Biochemist: What are we starting from?

Structural biologist: A nanobody modelled against the putative monovalent cation/H+ antiporter subunit E from Corynebacterium. Every structure and outcome here is computed, with binding effects predicted from modelled interfaces rather than measured.

Biochemist: These are the sequences, numbered sequentially rather than by an antibody scheme.

Target: MNTLIYIPWLIKEIVVSAVTLAFSALRPHTGFDPVVVAYPLRVRSQWQIFWFSTSITVTPGTLSLGLRAPKREGDPTILLVQAVHGADPREVVDGLADMEARLAPAVRGQELQLAEDYYRRVS

Starting nanobody: QVQLQESGGGLVQPGGSLRLSCAASGDISDYSTQGWYRQSPGKQRELVATIYDDGGTYHVYSVKGRFTISRENAKNAWYLQMNSLKPEDTGVYYCHARLSLLNSSWGQGTQVTVSS

Predicted starting complex, target first:
């Protein structure tokens, strides 16, 4: 992990997300549409999973809810993530994939093993 | 937040090529990624390609080797060169720029139809 590159990027993520969330809360129609996504991790190391989960939770508007173990050998570990702006659940997933790729650039070339039922609305 | 406008879509025969362009209304230097998505009839919108701020790229497997994303920072524009087009590539293509997890911009979409 390249900490010197990742941490400044993460700080930018936190600040931009906080500002975005603050402006959303000030509008008469907030546009909140919360969703939980079953994000299929590409990182395998406990250290990388810890940093990714922590990064999500410290970023305003997203929260790591927990891990779901793989059903079969070779299946990805699932990280359950709640996002407050989930109008497009695939965009939420792709944003998480961007964060994972910045934490661990080696995963950048791996396709996500995304299930068809990867999200659930929180109404 | 920038506004995005796609161009270059149209009707093309199988095996043909198209080049999509996306122009941003402002500076994209603070954005972490630029990308292209597509939505095929009856399907959910899917990622096609991403270009990162360090110049690295990602293409989904179904288009790898056929599509190429590129970016022109001086013009705040990025492109999708689509070669060897197949009927399954038909759909509405959207450009996308991500500032953060919660803050991204979408274009209006441009129709690409691959039909004999």
């Amino acid at each position: 992990m390249n900490t010197l590159i990742y941490i400044p990027w993460l700080i930018k993520e936190i600040v931009v997300s906080a500002v975005t969330l603050a402006f959303s809360a000030l509008r008469p129609h907030t546009g909140f549409d919360p969703v939980v996504v079953a994000y299929p991790l590409r990182v395998r190391s406990q250290w990388q999973i810890f940093w990714f989960s922590t990064s999500i939770t410290v970023t305003p508007g997203t929260l790591s809810l927990g891990l779901r173990a793989p059903k079969r050998e070779g299946d990805p570990t699932i990280l359950l993530v709640q996002a407050v702006h989930g109008a497009d659940p695939r965009e939420v997933v792709d944003g998480l994939a961007d964060m994972e790729a910045r934490l661990a650039p080696a995963v950048r070339g791996q396709e996500l093993q995304l299930a068809e039922d990867y999200y659930r609305r929180v109404s | 937040q920038v506004q995005l406008q796609e161009s270059g879509g149209g009707l093309v025969q199988p095996g043909g090529s198209l080049r999509l362009s996306c122009a941003a209304s402002g500076d994209i230097s603070d954005y972490s990624t630029q990308g292209w998505y597509r939505q095929s009839p009856g399907k959910q919108r899917e990622l096609v390609a991403t270009i990162y701020d360090d110049g690295g790229t990602y293409h989904v497997y179904s288009v790898k080797g056929r599509f190429t994303i590129s970016r022109e920072n001086a013009k705040n524009a990025w492109y999708l060169q689509m070669n060897s087009l197949k009927p399954e590539d038909t759909g509405v293509y959207y450009c996308h720029a991500r500032l953060s997890l919660l803050n991204s911009s979408w274009g209006q979409g441009t129709q690409v139809t691959v039909s004999s």

How does it sit?

Structural biologist: CDR3 lies across helical parts of the target, with its Leu101 against target Gly95, Leu96 and Met99. In CDR2, Asp53 and Asp54 form salt bridges with target Arg102 and Arg108. The framework joins in, pairing Arg45 with target Asp88.

Biochemist: What happens with S100R and L102I?

Structural biologist: Computed binding goes down. In CDR3, Ser100 rests on target Val16, whereas arginine finds no steady partner. Isoleucine at 102 exchanges leucine's packing on target Gly61 and Thr62 for His85. Either edit could be responsible, and the starting design remains the running best.

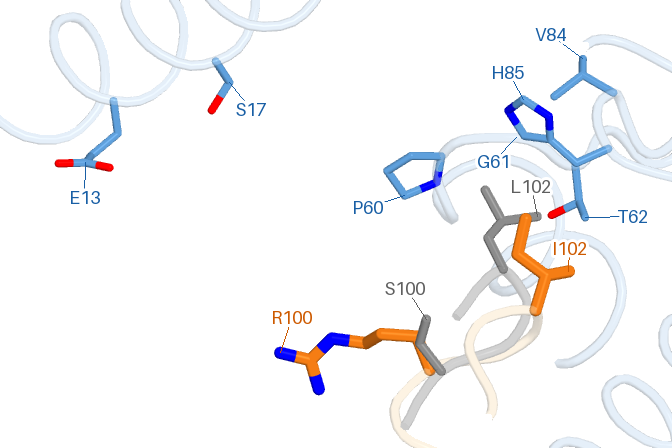
S100R and L102I near target Glu13, Gly61, Thr62 and His85, with old side chains gray, new ones orange and target residues blue. Only one of the repeated predictions is pictured each time, with dashes for its possible hydrogen bonds; the description keeps to bonds found in a majority of the models.

Biochemist: And Y52R, in CDR2?

Structural biologist: Predicted affinity is lower. Tyr52 packs against target Arg108. Arginine does too, but brings positive charges together, and that repulsion probably costs it.

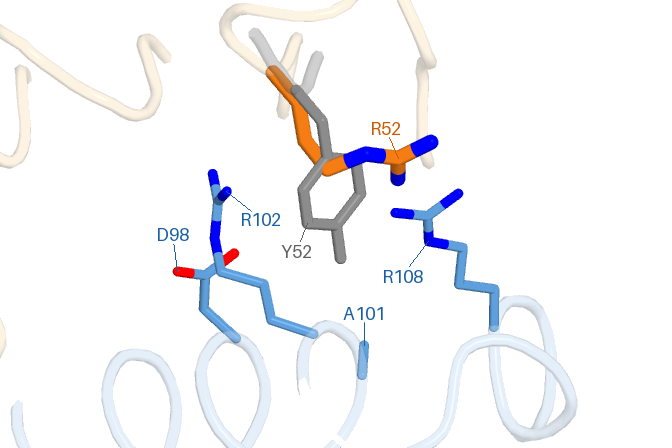
Y52R beside target Asp98, Arg102 and Arg108.

Biochemist: How about S104K?

Structural biologist: The modelled interface improves. Ser104 in CDR3 hydrogen-bonds to target Glu91, while lysine packs along that glutamate and forms a salt bridge. Its length and opposite charge plausibly explain the gain. Framework Tyr37, Gln44 and Leu47 also pick up packing, although Trp106 loses its hydrogen bond to Glu91. This mutant becomes the running best.

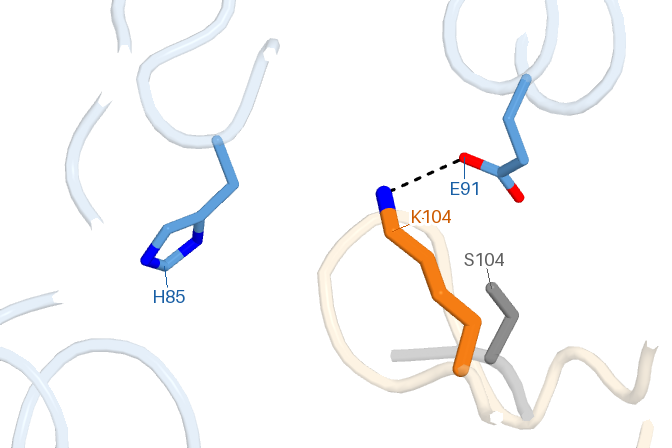
S104K with target His85 and Glu91.

Biochemist: With Lys104 in place, what do L101A and L102G do?

Structural biologist: Computed binding goes down sharply, and the mutant cannot be placed with confidence. In the running best, Leu101 covers target Gly95 and Met99, and Leu102 touches Ser17, Thr20, Leu21, Gly61 and His85. Shrinking both presumably removes much of the hydrophobic anchor, though their shares are unknown.

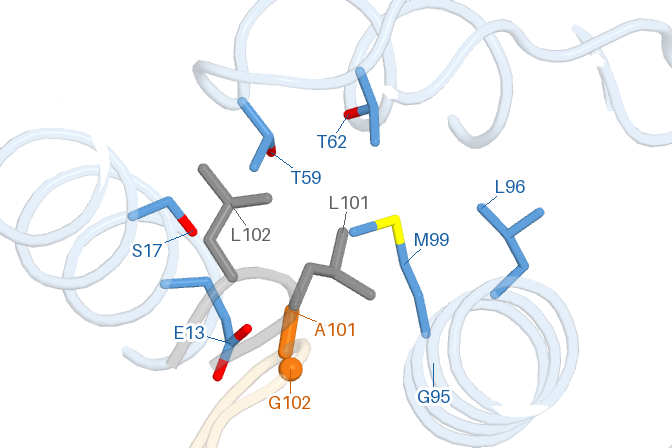
L101A and L102G among target Ser17, Gly95, Leu96 and Met99.

Biochemist: What about Y31F, in CDR1?

Structural biologist: It is far inferior by the score, with no reliable pose. Only a hydroxyl is removed, and Tyr31 has no steady target contact, so the contacts don't explain this.

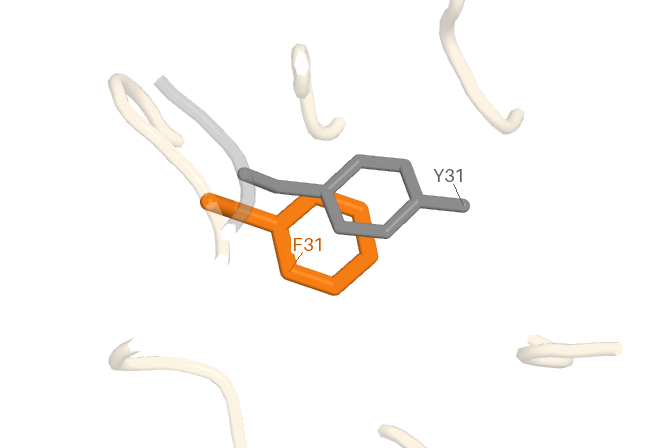
Y31F, with no target residue close enough to be drawn.

Biochemist: And S100I with L102Y?

Structural biologist: Predicted affinity is much lower, and the binding geometry is uncertain. Isoleucine cannot make Ser100's side-chain hydrogen bond to target Ser17, and tyrosine may be too bulky for Leu102's place beside target Gly61 and His85. Both explanations are tentative.

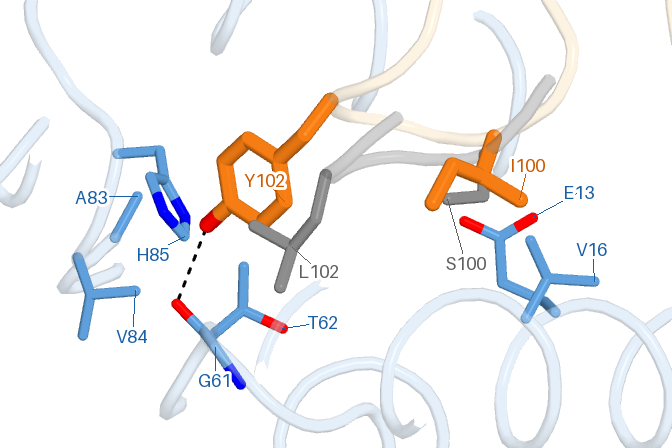
S100I and L102Y near target Val16, Gly61, Val84 and His85.

Biochemist: How does S32N with R98L fare?

Structural biologist: The modelled interface deteriorates badly. In CDR1, Asn32 keeps serine's hydrogen bonds to target Trp9 and Lys12 and adds Glu13 and Asp98. In CDR3, however, Arg98's salt bridge to target Glu91 gives way to a leucine against Asp98. Losing positive charge on this acidic surface is the likelier cause, though it is not isolated.

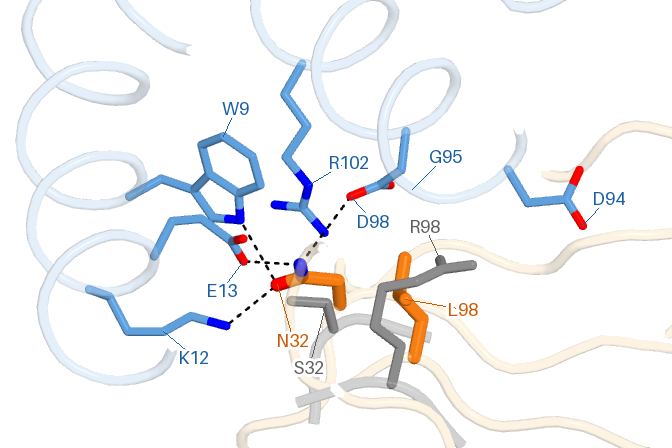
S32N and R98L with target Trp9, Lys12, Glu13, Asp98 and Arg102.

Biochemist: What of S32V and K104N?

Structural biologist: Computed binding goes down. Valine merely packs on target Trp9, giving up Ser32's hydrogen bonds. Asn104 hydrogen-bonds to target Glu91 but lacks lysine's salt bridge, and the framework packing that came with lysine disappears. Both edits weaken polar pairing, so both may contribute.

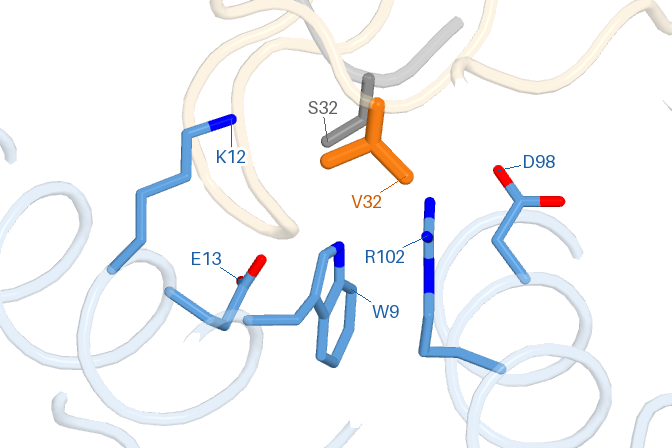
S32V beside target Trp9, Lys12 and Arg102.

Biochemist: Take T33L with S100L.

Structural biologist: This mutant is greatly inferior by the score, and no dependable pose emerges. Thr33 in CDR1 only grazes target Asp98, while Ser100 touches target Val16 and bonds to Ser17. Each mutant enlarging position 100 has fallen short, which suggests limited room, but each carries another edit.

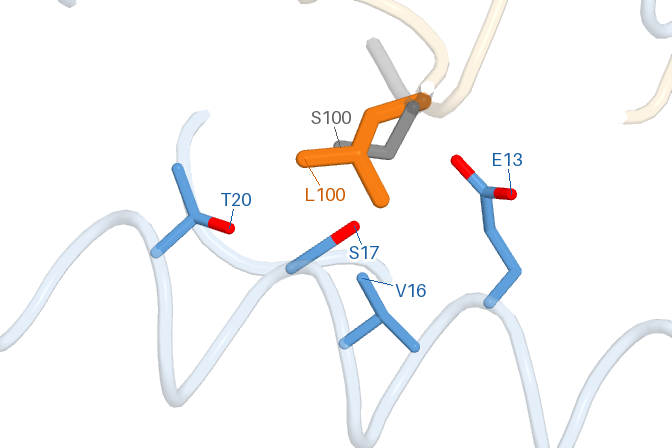
S100L near target Glu13, Val16, Ser17 and Thr20.

Biochemist: What does S32N do alongside L99R?

Structural biologist: Predicted affinity is higher. Asn32 again adds target Glu13 to serine's partners, Trp9 and Lys12, and packs on Trp9 and Arg102. Nearby, the binder's Asp30 gains a backbone hydrogen bond to Lys12. Arg99 in CDR3 simply keeps leucine's backbone bond to Lys12 and packing on target Val16. That points to asparagine's amide, which both donates and accepts hydrogen bonds, without proving it. Both edits join Lys104 in the running best.

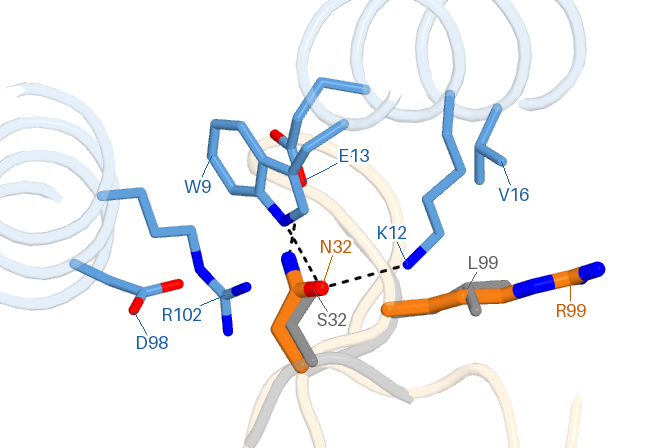
S32N and L99R with target Trp9, Lys12, Glu13 and Val16.

Biochemist: From there, N32P and L101F?

Structural biologist: Computed binding goes down steeply. Proline loses Asn32's hydrogen bonds to target Trp9, Lys12 and Glu13, touching only Arg102. Phe101 keeps most of leucine's contacts and reaches target Thr62 and Val92. The lost polar network is a plausible cause, but the larger ring may also fit poorly.

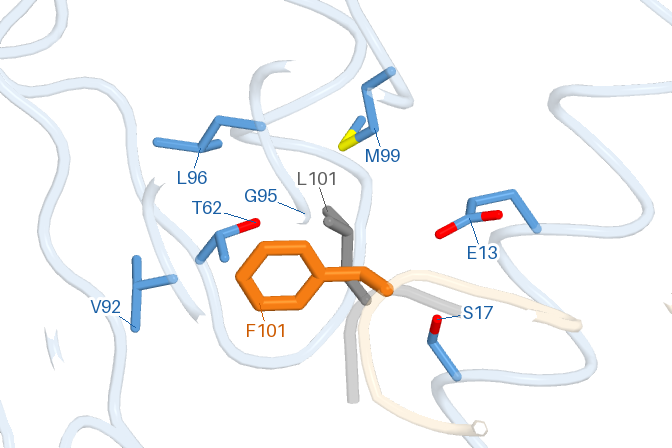
L101F among target Thr62, Val92, Gly95, Leu96 and Met99.

Biochemist: What about D54G alone?

Structural biologist: The modelled interface deteriorates severely, leaving the pose in doubt. Glycine removes Asp54's salt bridge to target Arg108. That pairing probably helps hold CDR2, although added loop flexibility could also matter.

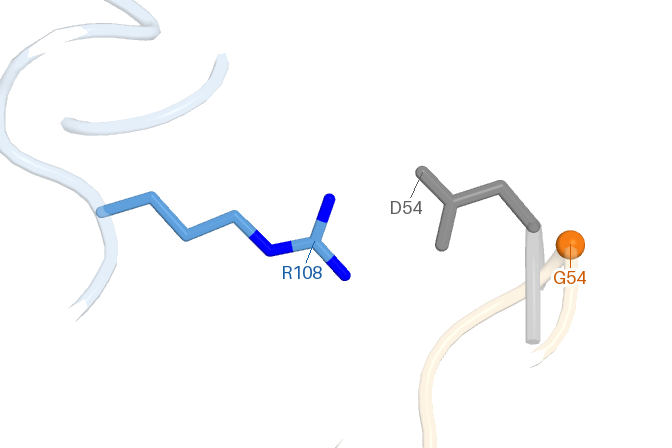
D54G beside target Arg108, with the mutant laid onto the earlier design's pose.

Biochemist: And G56Y with R99L?

Structural biologist: The mutant is superior by the score. Gly56 in CDR2 has no steady target contact, whereas tyrosine packs on target Arg108, and aromatic rings suit arginine's flat, charged end. Restoring Leu99 leaves its contacts with target Lys12 and Val16 unchanged, and Lys104 gains a hydrogen bond to the backbone of target His85. Tyrosine seems the likelier contributor, but both edits pass together into the running best.

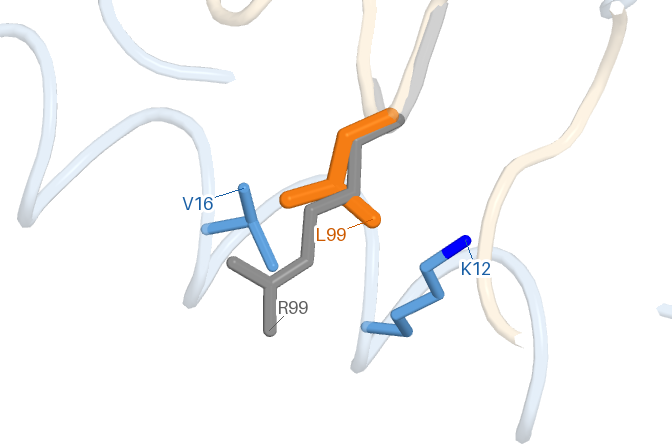
R99L next to target Lys12 and Val16.

Biochemist: How do N32W and K104N compare with that?

Structural biologist: Predicted affinity is far lower. Trp32 packs on target Trp9, Glu13, Asp98 and Met99 but makes none of asparagine's hydrogen bonds. Asn104 still touches target Glu91, without the salt bridge or the bond to His85. Extra bulk apparently cannot make up for the combined polar losses.

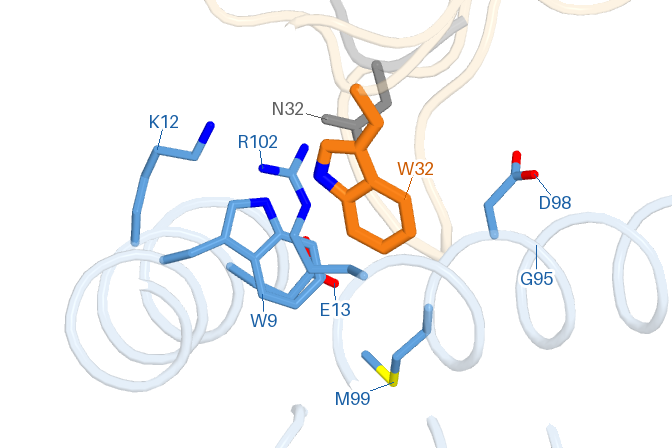
N32W with target Trp9, Glu13, Asp98 and Met99.

Biochemist: What comes of Y52E and H96N?

Structural biologist: Computed binding is about level. Tyr52 now packs on target Asp98, and glutamate there gains a salt bridge to target Arg102 while sitting close to Asp98's like charge. In CDR3, His96 bonds to and packs on target Glu91, which asparagine hardly reaches. Gains and losses may cancel, and the running best stands.

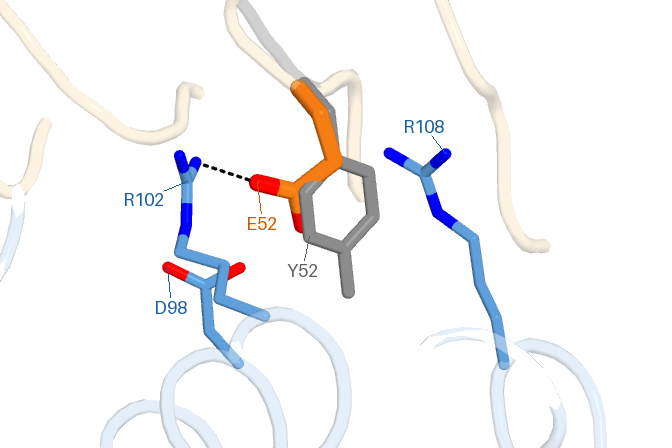
Y52E near target Asp98, Arg102 and Arg108.

Biochemist: And S100I with L101W?

Structural biologist: The modelled interface deteriorates greatly, with no trustworthy placement. Isoleucine again removes the hydroxyl that bonds to target Ser17, and tryptophan may crowd Leu101's site on target Gly95, Leu96 and Met99. Their effects cannot be separated.

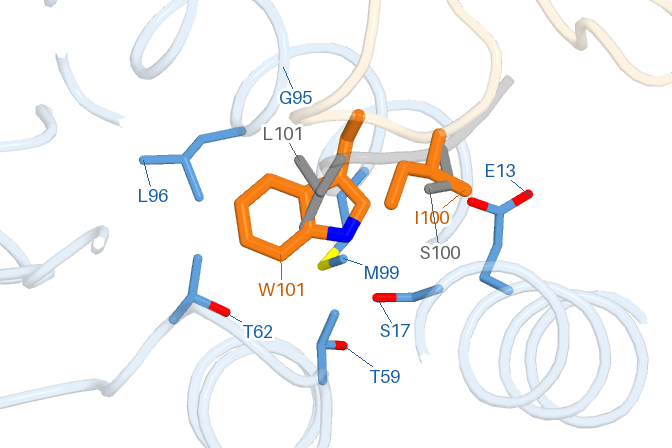
S100I and L101W near target Ser17, Gly95, Leu96 and Met99.

Biochemist: Which design comes out best overall?

Structural biologist: The one carrying S32N, G56Y and S104K, with position 99 back to leucine. Its predicted affinity is far higher than the starting design's, and its interface is modelled with confidence.

Final nanobody: QVQLQESGGGLVQPGGSLRLSCAASGDISDYNTQGWYRQSPGKQRELVATIYDDGYTYHVYSVKGRFTISRENAKNAWYLQMNSLKPEDTGVYYCHARLSLLNKSWGQGTQVTVSS

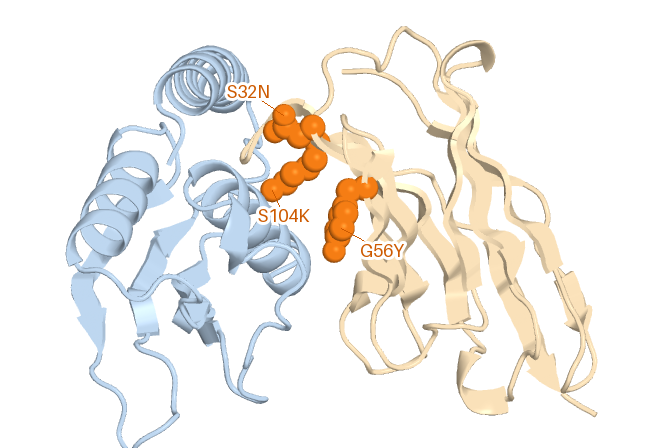
The final complex, with the target pale blue, the binder pale orange and side chains that differ from the start as orange spheres.

Biochemist: So what does this target want from a binder?

Structural biologist: The predictions favor matched charges around a snug hydrophobic center. Target Glu91 suits the long, positive Lys104 and Arg98. Target Arg108 suits the acidic Asp54 and probably the aromatic Tyr56, while Asp53 pairs with target Arg102. Position 32 appears to want a compact hydrogen-bonding side chain, such as asparagine, for target Trp9, Lys12 and Glu13. At the center, the models favor leucines at 101 and 102 beside a small, polar Ser100, whereas position 99 accepts leucine or arginine.

They disfavor arginine at 52, glycine at 54 and, for unclear reasons, phenylalanine at 31. On the less certain evidence of paired edits, they also argue against removing the charge at 98 or 104, nonpolar residues at 32, bulk at 100, and shrinking or enlarging the central leucines.